The target here is VIH-MIH family peptide 1 from the mantis shrimp *Oratosquilla oratoria*, a member of a crustacean neuropeptide hormone family best known for restraining moulting and egg-yolk production. The binder is a nanobody, a single antibody domain of 115 residues. No laboratory measurements stand behind what follows: the structures and the binding outcomes alike are computed.

Target sequence: MIQRSWLAATLLVFVFVSWHETKVEGSIYFRDHFFFCRGRSTYPDLYTNLARVCEDCQNLTRDKSVYLKCRENCFVNEIFLTCMGVLMIPDNVQHQYRKNVSIIQEGRR

Starting nanobody: QVQLVESGGGLVQAGGSLRLSCAASGFNDPISIVAWYRQAPGKEREWVAAIIPPSGETKYADSVKGRFTISRDNAKNTVYLQMNSLKPEDTAVYYCYVISDDNYWGQGTQVTVSA

This is the structural model for those sequences.
């Protein structure tokens, strides 16, 4: 027996959550995370290397929320840029990381 | 409500000094980083310096290291950027950027360094 009402309720919950989230900063984050960072699963090594910047930044600042904020919008944010600076990452490596962000952001090389 | 107010910008001759201030108010959560950014006309916004309040550590971009000093007055909840040996390439709008419960930008203060 197909539970059409359960499937429809599940789809409506996702739609309502997404619609509700567009009125709140969290909905912008949710949408961008799933649709803006398309190369995350395709290029896991690139994503892992960029996420390590955010992990090291969290350790430096002693603030767990920095890890999440640093990764927002597929690393396209000023927190990620600030983190590269405070970790004293060389300028040429920072440039390479920004290129890697473009790759995972668009989901292609 | 959170407010960041930059001050101390102005016009100065090359080799001169300025002290920028960033007064923070209305924060209910601890501040994790205070950074200075700058943006010259036609260029991307560039990180300049940061202080990390929990540890007191300070960090500087290579282009300003040895000339700029960031410091914090905990009693006034104010962060300073002392800028010495200023060069024409330091000309920009300087922005205070704070990471706390959210991230906040100041309105900016103009620094102009004439040859």
């Amino acid at each position: 027996m197909i539970q059409r009402s359960w499937l429809a309720a599940t789809l409506l919950v996702f739609v309502f959550v997404s619609w509700h989230e567009t009125k709140v900063e969290g909905s912008i984050y949710f949408r961008d995370h799933f649709f803006f960072c398309r190369g995350r699963s395709t290029y896991p090594d690139l994503y892992t290397n960029l996420a390590r910047v955010c992990e090291d930044c969290q350790n430096l600042t002693r603030d767990k929320s920095v890890y999440l904020k640093c990764r927002e919008n597929c690393f396209v944010n000023e927190i990620f840029l600030t983190c590269m600076g405070v970790l004293m990452i060389p300028d040429n490596v920072q440039h390479q990381y920004r290129k890697n962000v473009s790759i995972i952001q668009e989901g292609r090389r | 409500q959170v407010q960041l107010v930059e001050s101390g910008g102005g016009l100065v001759q090359a080799g001169g000094s300025l002290r920028l201030s960033c007064a923070a108010s209305g924060f209910n959560d601890p501040i994790s980083i205070v950074a200075w950014y700058r943006q010259a006309p036609g260029k991307e916004r560039e990180w300049v310096a940061a202080i990390i309040p929990p540890s007191g550590e300070t960090k500087y971009a290579d282009s300003v290291k040895g000339r700029f000093t960031i410091s914090r007055d905990n009693a006034k909840n104010t962060v300073y950027l002392q800028m010495n040996s200023l060069k024409p390439e330091d000309t920009a709008v300087y922005y205070c950027y704070v990471i706390s419960d959210d991230n906040y930008w100041g309105q900016g203060t103009q620094v102009t360094v004439s040859a």

Residues are numbered sequentially along each chain, not by an antibody scheme. The site on the target is mostly helical. Leu60, Thr61, Ile79, Thr82 and Val86 give it a largely nonpolar middle, while Asp63, Lys69, Glu78 and Arg98 supply charge around them. In the starting model, the nanobody's Ile33 and Ile52 meet the target's Thr61, its Trp47 covers Thr82 and Gly85, and its Glu44 forms a salt bridge with Arg98. The third binding loop, CDR3, reaches Lys69, Glu78 and Ile79. Each variant below is compared with the running best, which at first is this starting design.

Is predicted binding to the target preserved in the D102S variant? Asp102 sits in CDR3 of the nanobody, where it only grazes the target's Lys69.

Prediction: Yes, essentially preserved, and the running best stays as it was. Ser102 makes the same marginal contact with Lys69, though the binder's Tyr97 loses its touch on Ile79. Asp102 was probably too loosely engaged for its charge to matter much.

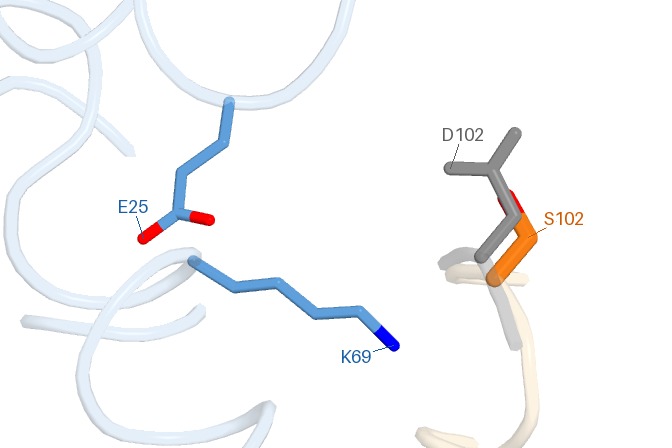
D102S in close-up, with the old side chain in gray, the new one in orange, and the target's Glu25 and Lys69 in blue. Throughout, dashed lines are the polar contacts of just the one model drawn; the discussion ignores those that don't recur across predictions.

Is Y97R predicted to bring about stronger binding than that of the running best? Tyr97, also in CDR3, rests against the target's Glu78 and Ile79.

Prediction: No, the modelled binding weakens, and by a large margin, so the edit is dropped. The model finds no placement for Arg97 that can be trusted, so its contacts can't be read. A positive charge near Glu78 sounds attractive, but it apparently doesn't replace the aromatic ring that is lost.

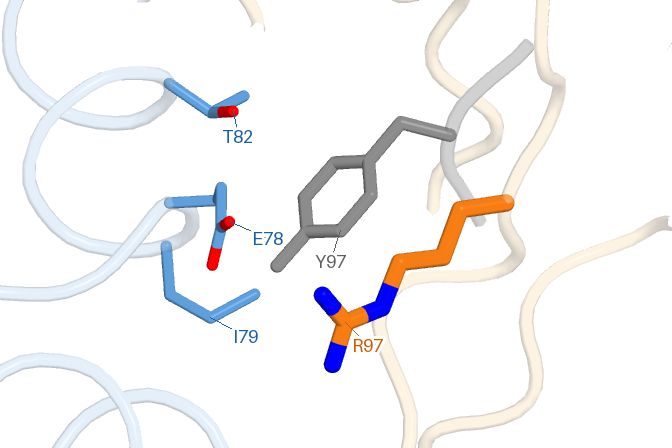
Y97R in close-up, with the target's Glu78, Ile79 and Thr82.

Is the I99D variant predicted to be an improvement on the running best? In CDR3, Ile99 lies against Ile79 of the target, one nonpolar side chain on another.

Prediction: No, a large step backward, and the running best is unchanged. The variant has no reliable pose. The likely reason is that Asp99 would bring a negative charge to a spot where the target offers a nonpolar surface.

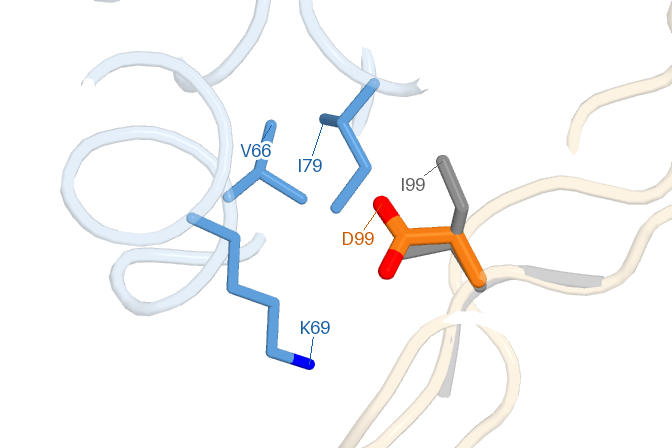
I99D in close-up, laid onto the earlier design's pose, with the target's Val66, Lys69 and Ile79.

Is D29H/P54I expected to favour binding or disfavour it? The binder's Asp29, in CDR1, has no lasting contact with the target. Pro54, in CDR2, just skims Thr61 and Arg62.

Prediction: Favours it, plainly, and both edits are carried forward into a new running best. His29 still has no lasting contact, while Ile54 now lies against Arg62. Tyr97 loses its touch on Ile79 along the way. The larger aliphatic side chain at 54 may help by covering more of the target, but the edits came as a pair, so neither can be given the credit.

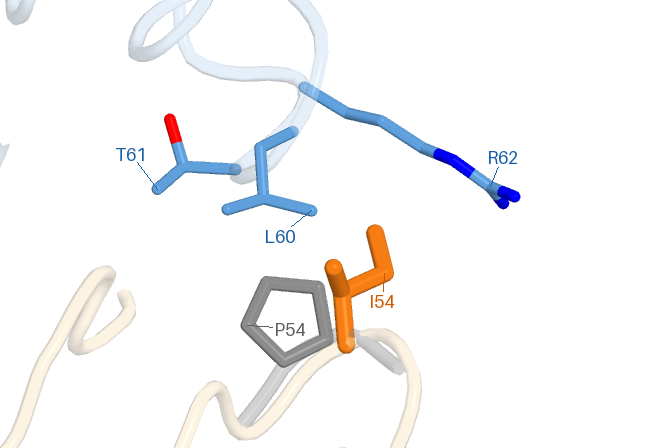
P54I in close-up, with the target's Leu60, Thr61 and Arg62.

Is predicted binding preserved in the A35L variant? Ala35 is a small CDR1 residue of the nanobody that lightly meets the target's Thr82.

Prediction: No, it's greatly reduced, and Ala35 stays. No dependable pose emerges for the variant. Leucine is much bulkier than alanine, so crowding is the likely trouble.

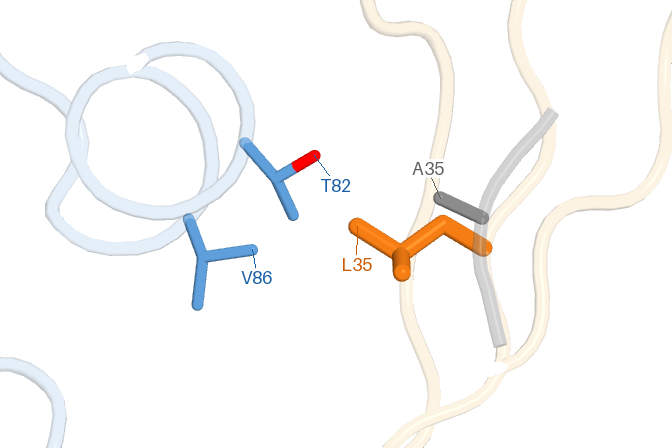
A35L in close-up, with the target's Thr82 and Val86.

Is Y97R predicted to bring about stronger binding now that the running best carries His29 and Ile54? In this background the binder's Tyr97 rests on Glu78 of the target, without the earlier contact with Ile79.

Prediction: No, the modelled binding again weakens severely, and the edit is not kept. As before, Arg97 can't be placed with confidence. The changed background doesn't rescue it, which fits the idea that the tyrosine ring counts for more here than a charge opposite to that of Glu78.

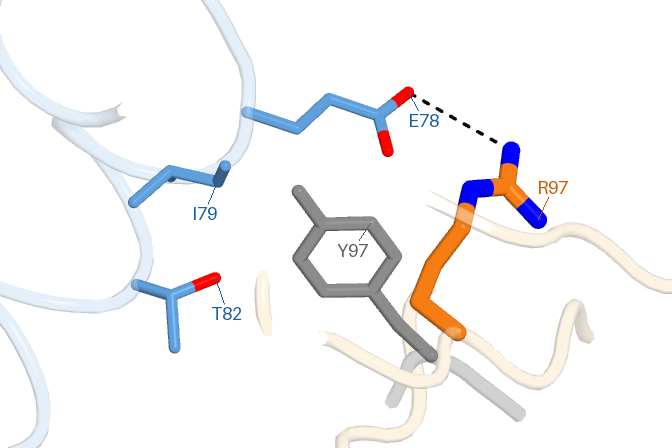
Y97R in the updated design, with the target's Glu78, Ile79 and Thr82.

Is the N103D variant predicted to be an improvement on the running best? Asn103, near the end of CDR3, sits against the target's Ile79.

Prediction: Yes, a plain improvement, and Asp103 joins the running best. It keeps the contact with Ile79 but brings a negative charge close to Glu78, which is also negative. Elsewhere, Ser32 now touches Thr61 and the Tyr97 side chain hydrogen-bonds to the backbone of Ile79, while the backbone of Ser100 gives up its hydrogen bond to Lys69. The local contacts don't explain the gain; the changes around Ser32 and Tyr97 may contribute.

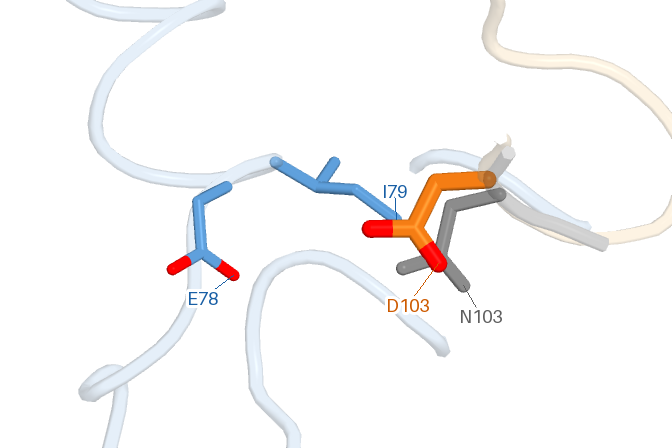
N103D in close-up, with the target's Glu78 and Ile79.

Is I33Y/I54V expected to favour binding or disfavour it? The binder's Ile33, in CDR1, touches Thr61, Thr82 and Val86 of the target. Ile54, in CDR2, covers Thr61 and Arg62.

Prediction: Disfavours it, strongly, so both isoleucines remain. Neither new side chain has a trustworthy position. Tyrosine is bulkier and more polar than isoleucine, and valine is slightly smaller, so either edit could upset the fit. The pair doesn't show which one does.

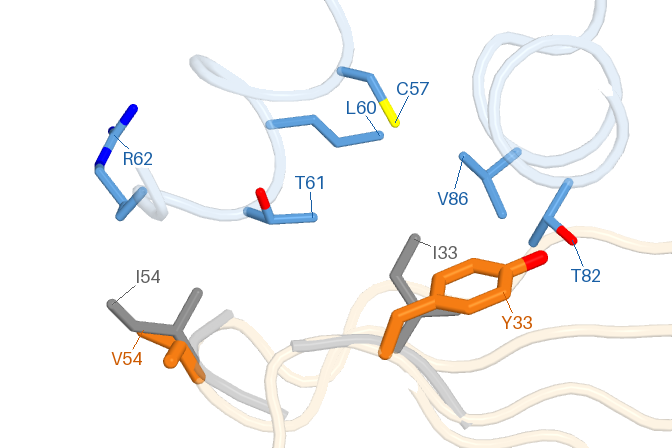
I33Y/I54V in close-up, laid onto the earlier design's pose, with the target's Cys57, Leu60, Thr61, Arg62, Thr82 and Val86.

Is predicted binding preserved in the I99H variant? In the running best, the binder's Ile99 reaches both Ile79 and Thr82 of the target.

Prediction: No, it's greatly reduced, and Ile99 is kept. His99 gains a hydrogen bond to Ser65 and touches Lys69 and Ile79, but Thr82 is left behind. Other contacts shift as well: Trp47 picks up Met88, Tyr97 trades Glu78 for Thr82, Ser32 loses Thr61 and Ile33 loses Val86. A more polar ring is probably a poor substitute for isoleucine here, even with a new hydrogen bond.

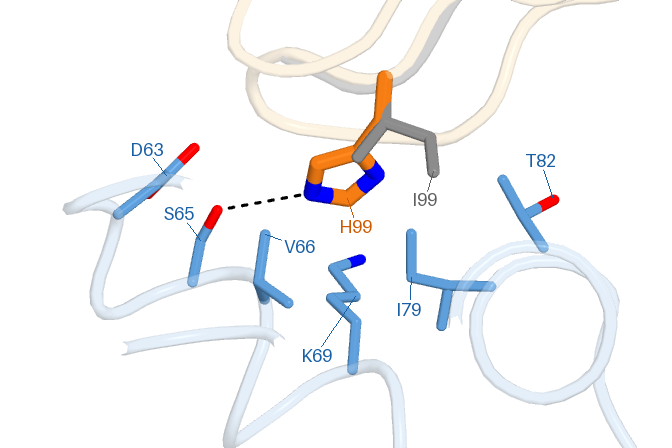
I99H in close-up, with the target's Asp63, Ser65, Val66, Lys69, Ile79 and Thr82.

Is Y97G/S100P predicted to bring about stronger binding than that of the running best? Tyr97 of the binder lies on Glu78, and its side chain hydrogen-bonds to the backbone of Ile79. Ser100 makes only slight contact with the target's Asp63 and Ser65.

Prediction: No, the modelled binding weakens greatly, and neither edit is kept. The model gives no reliable pose for the pair. Glycine removes the whole tyrosine side chain and proline stiffens the loop, so either could do harm; this variant can't separate them.

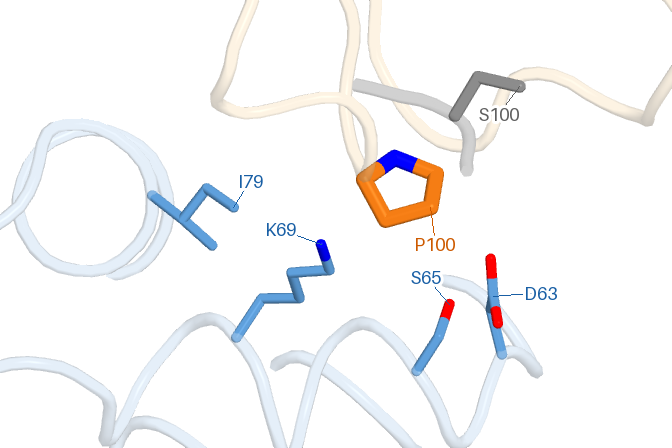
S100P in close-up, with the target's Asp63, Ser65, Lys69 and Ile79.

Is the P53S variant predicted to be an improvement on the running best? Pro53 is in CDR2 of the nanobody and has no lasting contact with the target.

Prediction: No, roughly equal, so the running best stands. Ser53 doesn't engage the target either, though Ser32 loses its contact with Thr61. With no direct contact at stake, this position probably has little influence.

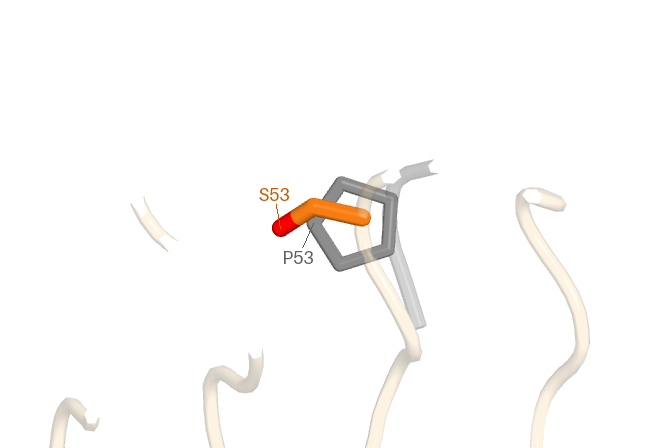
P53S in close-up, with no target residue close enough to be drawn.

Is D103S expected to favour binding or disfavour it? Asp103 of the binder rests on the target's Ile79, with its negative charge near that of Glu78.

Prediction: Neither, it seems, and Asp103 stays. Ser103 keeps the contact with Ile79 and removes the like-charge pairing, but Tyr97 loses its hydrogen bond to the Ile79 backbone. Relief from repulsion may roughly offset that loss.

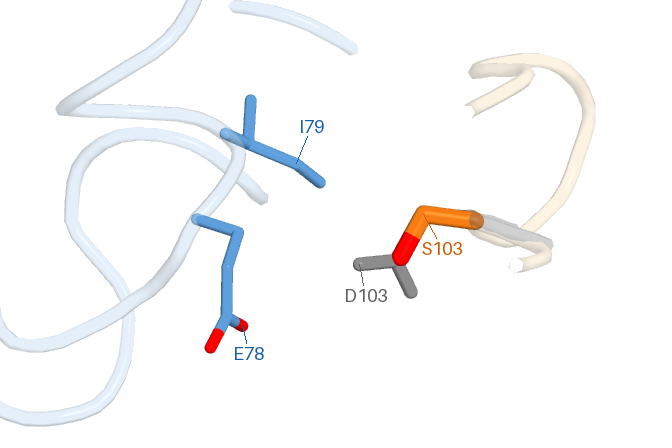
D103S in close-up, with the target's Glu78 and Ile79.

Is predicted binding preserved in the I99P variant? Ile99 of the binder holds its place against the target's Ile79 and Thr82.

Prediction: No, it's greatly reduced, and the edit is rejected. Pro99 still meets Ile79 but not Thr82. Contacts also vanish between Ser32 and Thr61, Ile33 and Val86, and Asp103 and Ile79. Proline is nonpolar too, so being nonpolar is evidently not enough; its smaller, more rigid shape probably fits less well.

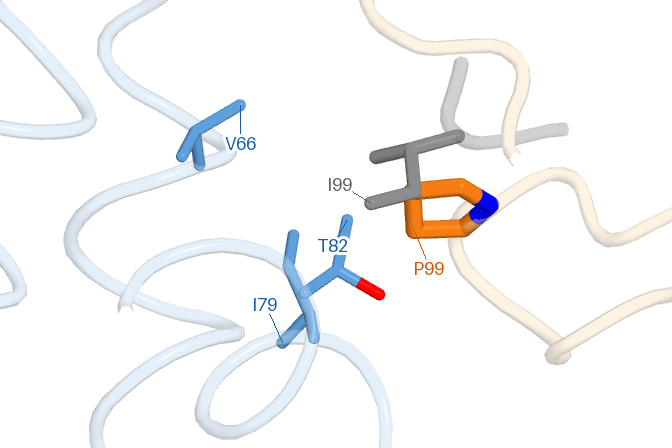
I99P in close-up, with the target's Val66, Ile79 and Thr82.

Is S100D predicted to bring about stronger binding than that of the running best? The binder's Ser100 lightly touches Asp63 and Ser65 of the target.

Prediction: No, the modelled binding weakens, plainly though not drastically, and Ser100 remains. The backbone of Asp100 hydrogen-bonds to Ser65, and the Tyr37 side chain gains a hydrogen bond to the backbone of Glu78. Against that, the Asp101 backbone loses its hydrogen bond to Lys69 and Ser32 loses Thr61. A new negative charge in the neighbourhood of Asp63 may also be unwelcome.

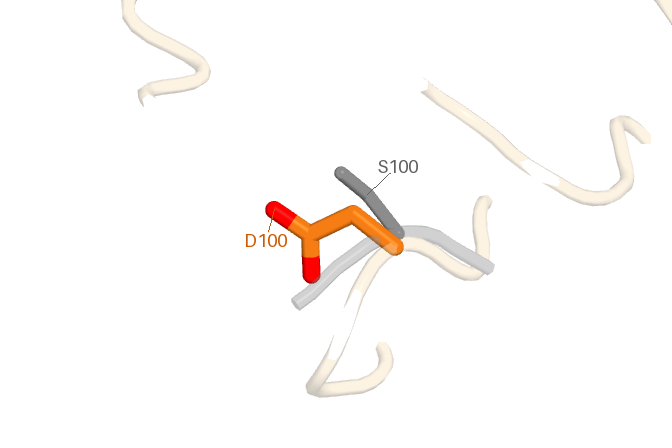
S100D in close-up, with no target residue close enough to be drawn.

Is the D101W variant predicted to be an improvement on the running best? Asp101, in CDR3 of the nanobody, hydrogen-bonds through its backbone to the target's Lys69.

Prediction: No, roughly equal, so Asp101 stays. That hydrogen bond disappears, while Trp101 settles against Ser65. Nearby, Asp102 forms a salt bridge with Lys69 and Tyr97 touches Thr82. These gains plausibly balance the loss.

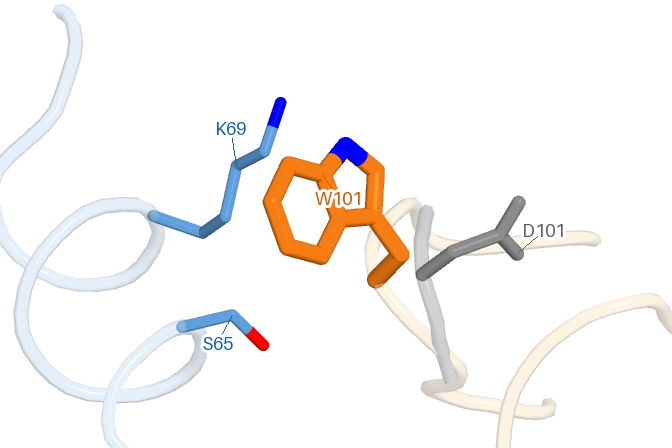
D101W in close-up, with the target's Ser65 and Lys69.

Is Y97G, on its own, expected to favour binding or disfavour it? Tyr97 of the binder covers the target's Glu78 and hydrogen-bonds through its side chain to the backbone of Ile79.

Prediction: Disfavours it, strongly, and Tyr97 is retained. No credible pose is found. Glycine has no side chain to take over either role, which is the likely reason. Losing the tyrosine is thus enough to spoil the predicted binding, while the effect of S100P alone remains unknown.

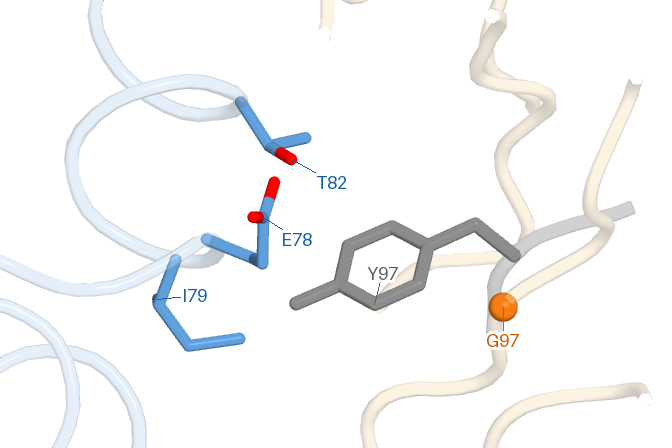
Y97G in close-up, with the target's Glu78, Ile79 and Thr82.

Is predicted binding preserved in the A50L/Y97K variant? Ala50, in CDR2 of the binder, slightly touches the target's Val86. Tyr97 has the contacts with Glu78 and Ile79 just described.

Prediction: No, it's greatly reduced, and both edits are discarded. The variant's pose can't be relied on. Lysine offers Glu78 an opposite charge but no aromatic ring, and leucine adds bulk at position 50. Either may contribute, and the pair leaves their shares unresolved.

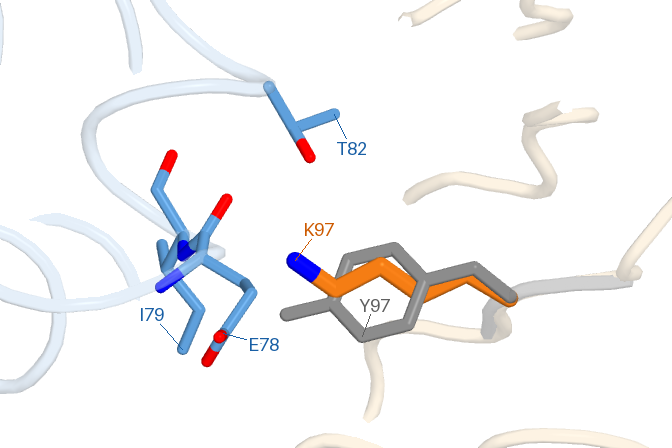
Y97K in close-up, laid onto the earlier design's pose, with the target's Glu78, Ile79 and Thr82.

Is I99T/D101S predicted to bring about stronger binding than that of the running best? The binder's Ile99 touches Ile79 and Thr82, and the backbone of Asp101 hydrogen-bonds to Lys69.

Prediction: No, the modelled binding weakens, clearly but not severely, so neither edit is kept. Thr99 holds on to Ile79 but loses Thr82, and Ser101 only skirts Ser65 and Lys69. Ser32 loses Thr61 and Ile33 loses Val86. There are gains too: Ile52 meets Val86, Tyr97 meets Thr82, and Asp102 forms a salt bridge with Lys69. Threonine's smaller, more polar side chain may be part of the cost, but the edits aren't separated.

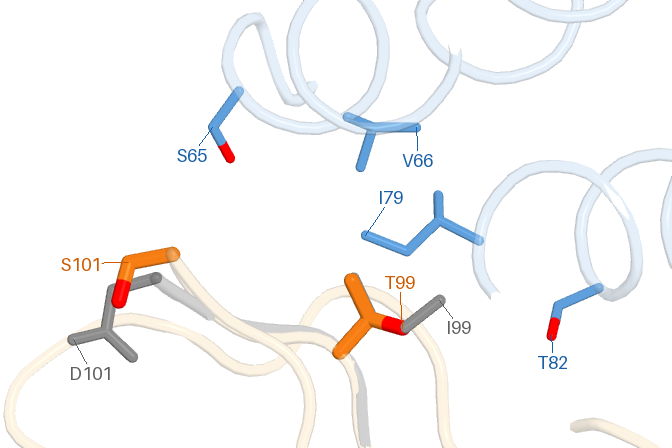
I99T/D101S in close-up, with the target's Ser65, Val66, Ile79 and Thr82.

Is the D102Y variant predicted to be an improvement on the running best? Asp102 of the binder again sits at the margin of the target's Lys69.

Prediction: No, roughly equal, and Asp102 stays. Tyr102 has the same fringe contact with Lys69, while the Ser100 backbone gains a hydrogen bond to that lysine. The added aromatic ring apparently finds little extra surface to use.

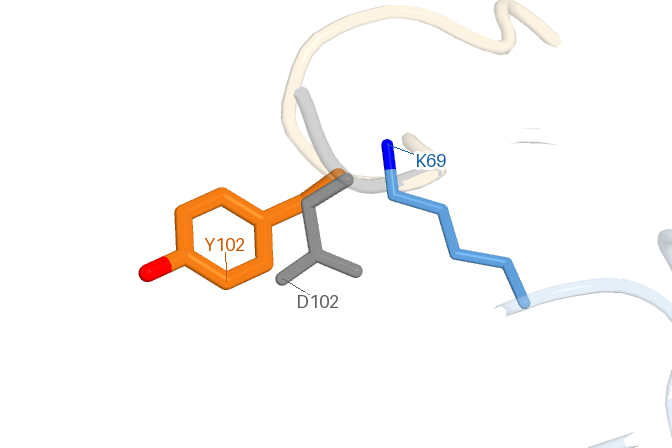
D102Y in close-up, with the target's Lys69.

The overall best is therefore the starting nanobody with D29H/P54I/N103D, and its predicted binding is far better than that of the start.

Final nanobody: QVQLVESGGGLVQAGGSLRLSCAASGFNHPISIVAWYRQAPGKEREWVAAIIPISGETKYADSVKGRFTISRDNAKNTVYLQMNSLKPEDTAVYYCYVISDDDYWGQGTQVTVSA

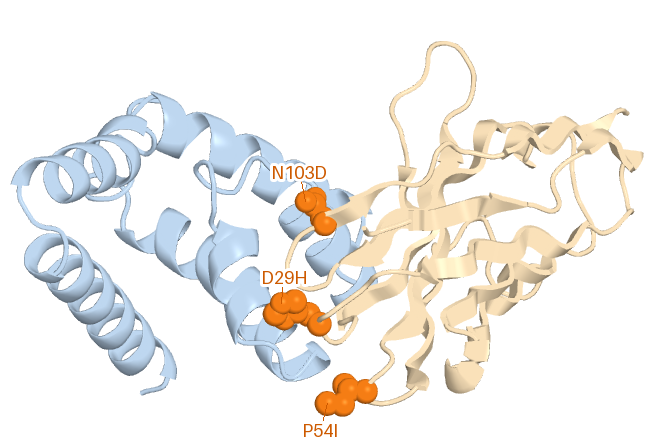
The whole final complex, with the target in pale blue, the binder in pale orange, and the side chains that differ from the start shown as orange spheres.

What does this target want from a binder? The predictions favour a nonpolar centre with a close fit. Position 99 carries much of it: isoleucine suits Ile79 and Thr82, while aspartate, histidine and proline are each far worse there, and threonine is worse when paired with D101S. Position 97 wants tyrosine, which lies on Glu78 and can hydrogen-bond to the Ile79 backbone. Arginine and glycine each fail there on their own, so a charge opposite to that of Glu78 is no substitute for the ring.

Ile33 and Ile54 cover Thr61 and its neighbours, and the predictions favour keeping both, though they were only replaced together and Ile54 arrived alongside His29. Position 35 should stay small. Position 100 is better without a negative charge. At 103, aspartate improves on asparagine, but serine does about as well as aspartate, so a charge there isn't a firm requirement.

Positions 53 and 102 tolerate the changes tried, and 101 accepts tryptophan, so they look like places to vary with modest expectations. Tyr37, Glu44, Trp47, Lys59 and Trp105 also contribute contacts, including Glu44's salt bridge with Arg98, but none of them was varied; keeping them is the cautious choice, not a tested one. Above all, the predictions advise against placing a negative charge at 99, removing the ring at 97, or adding bulk at 35.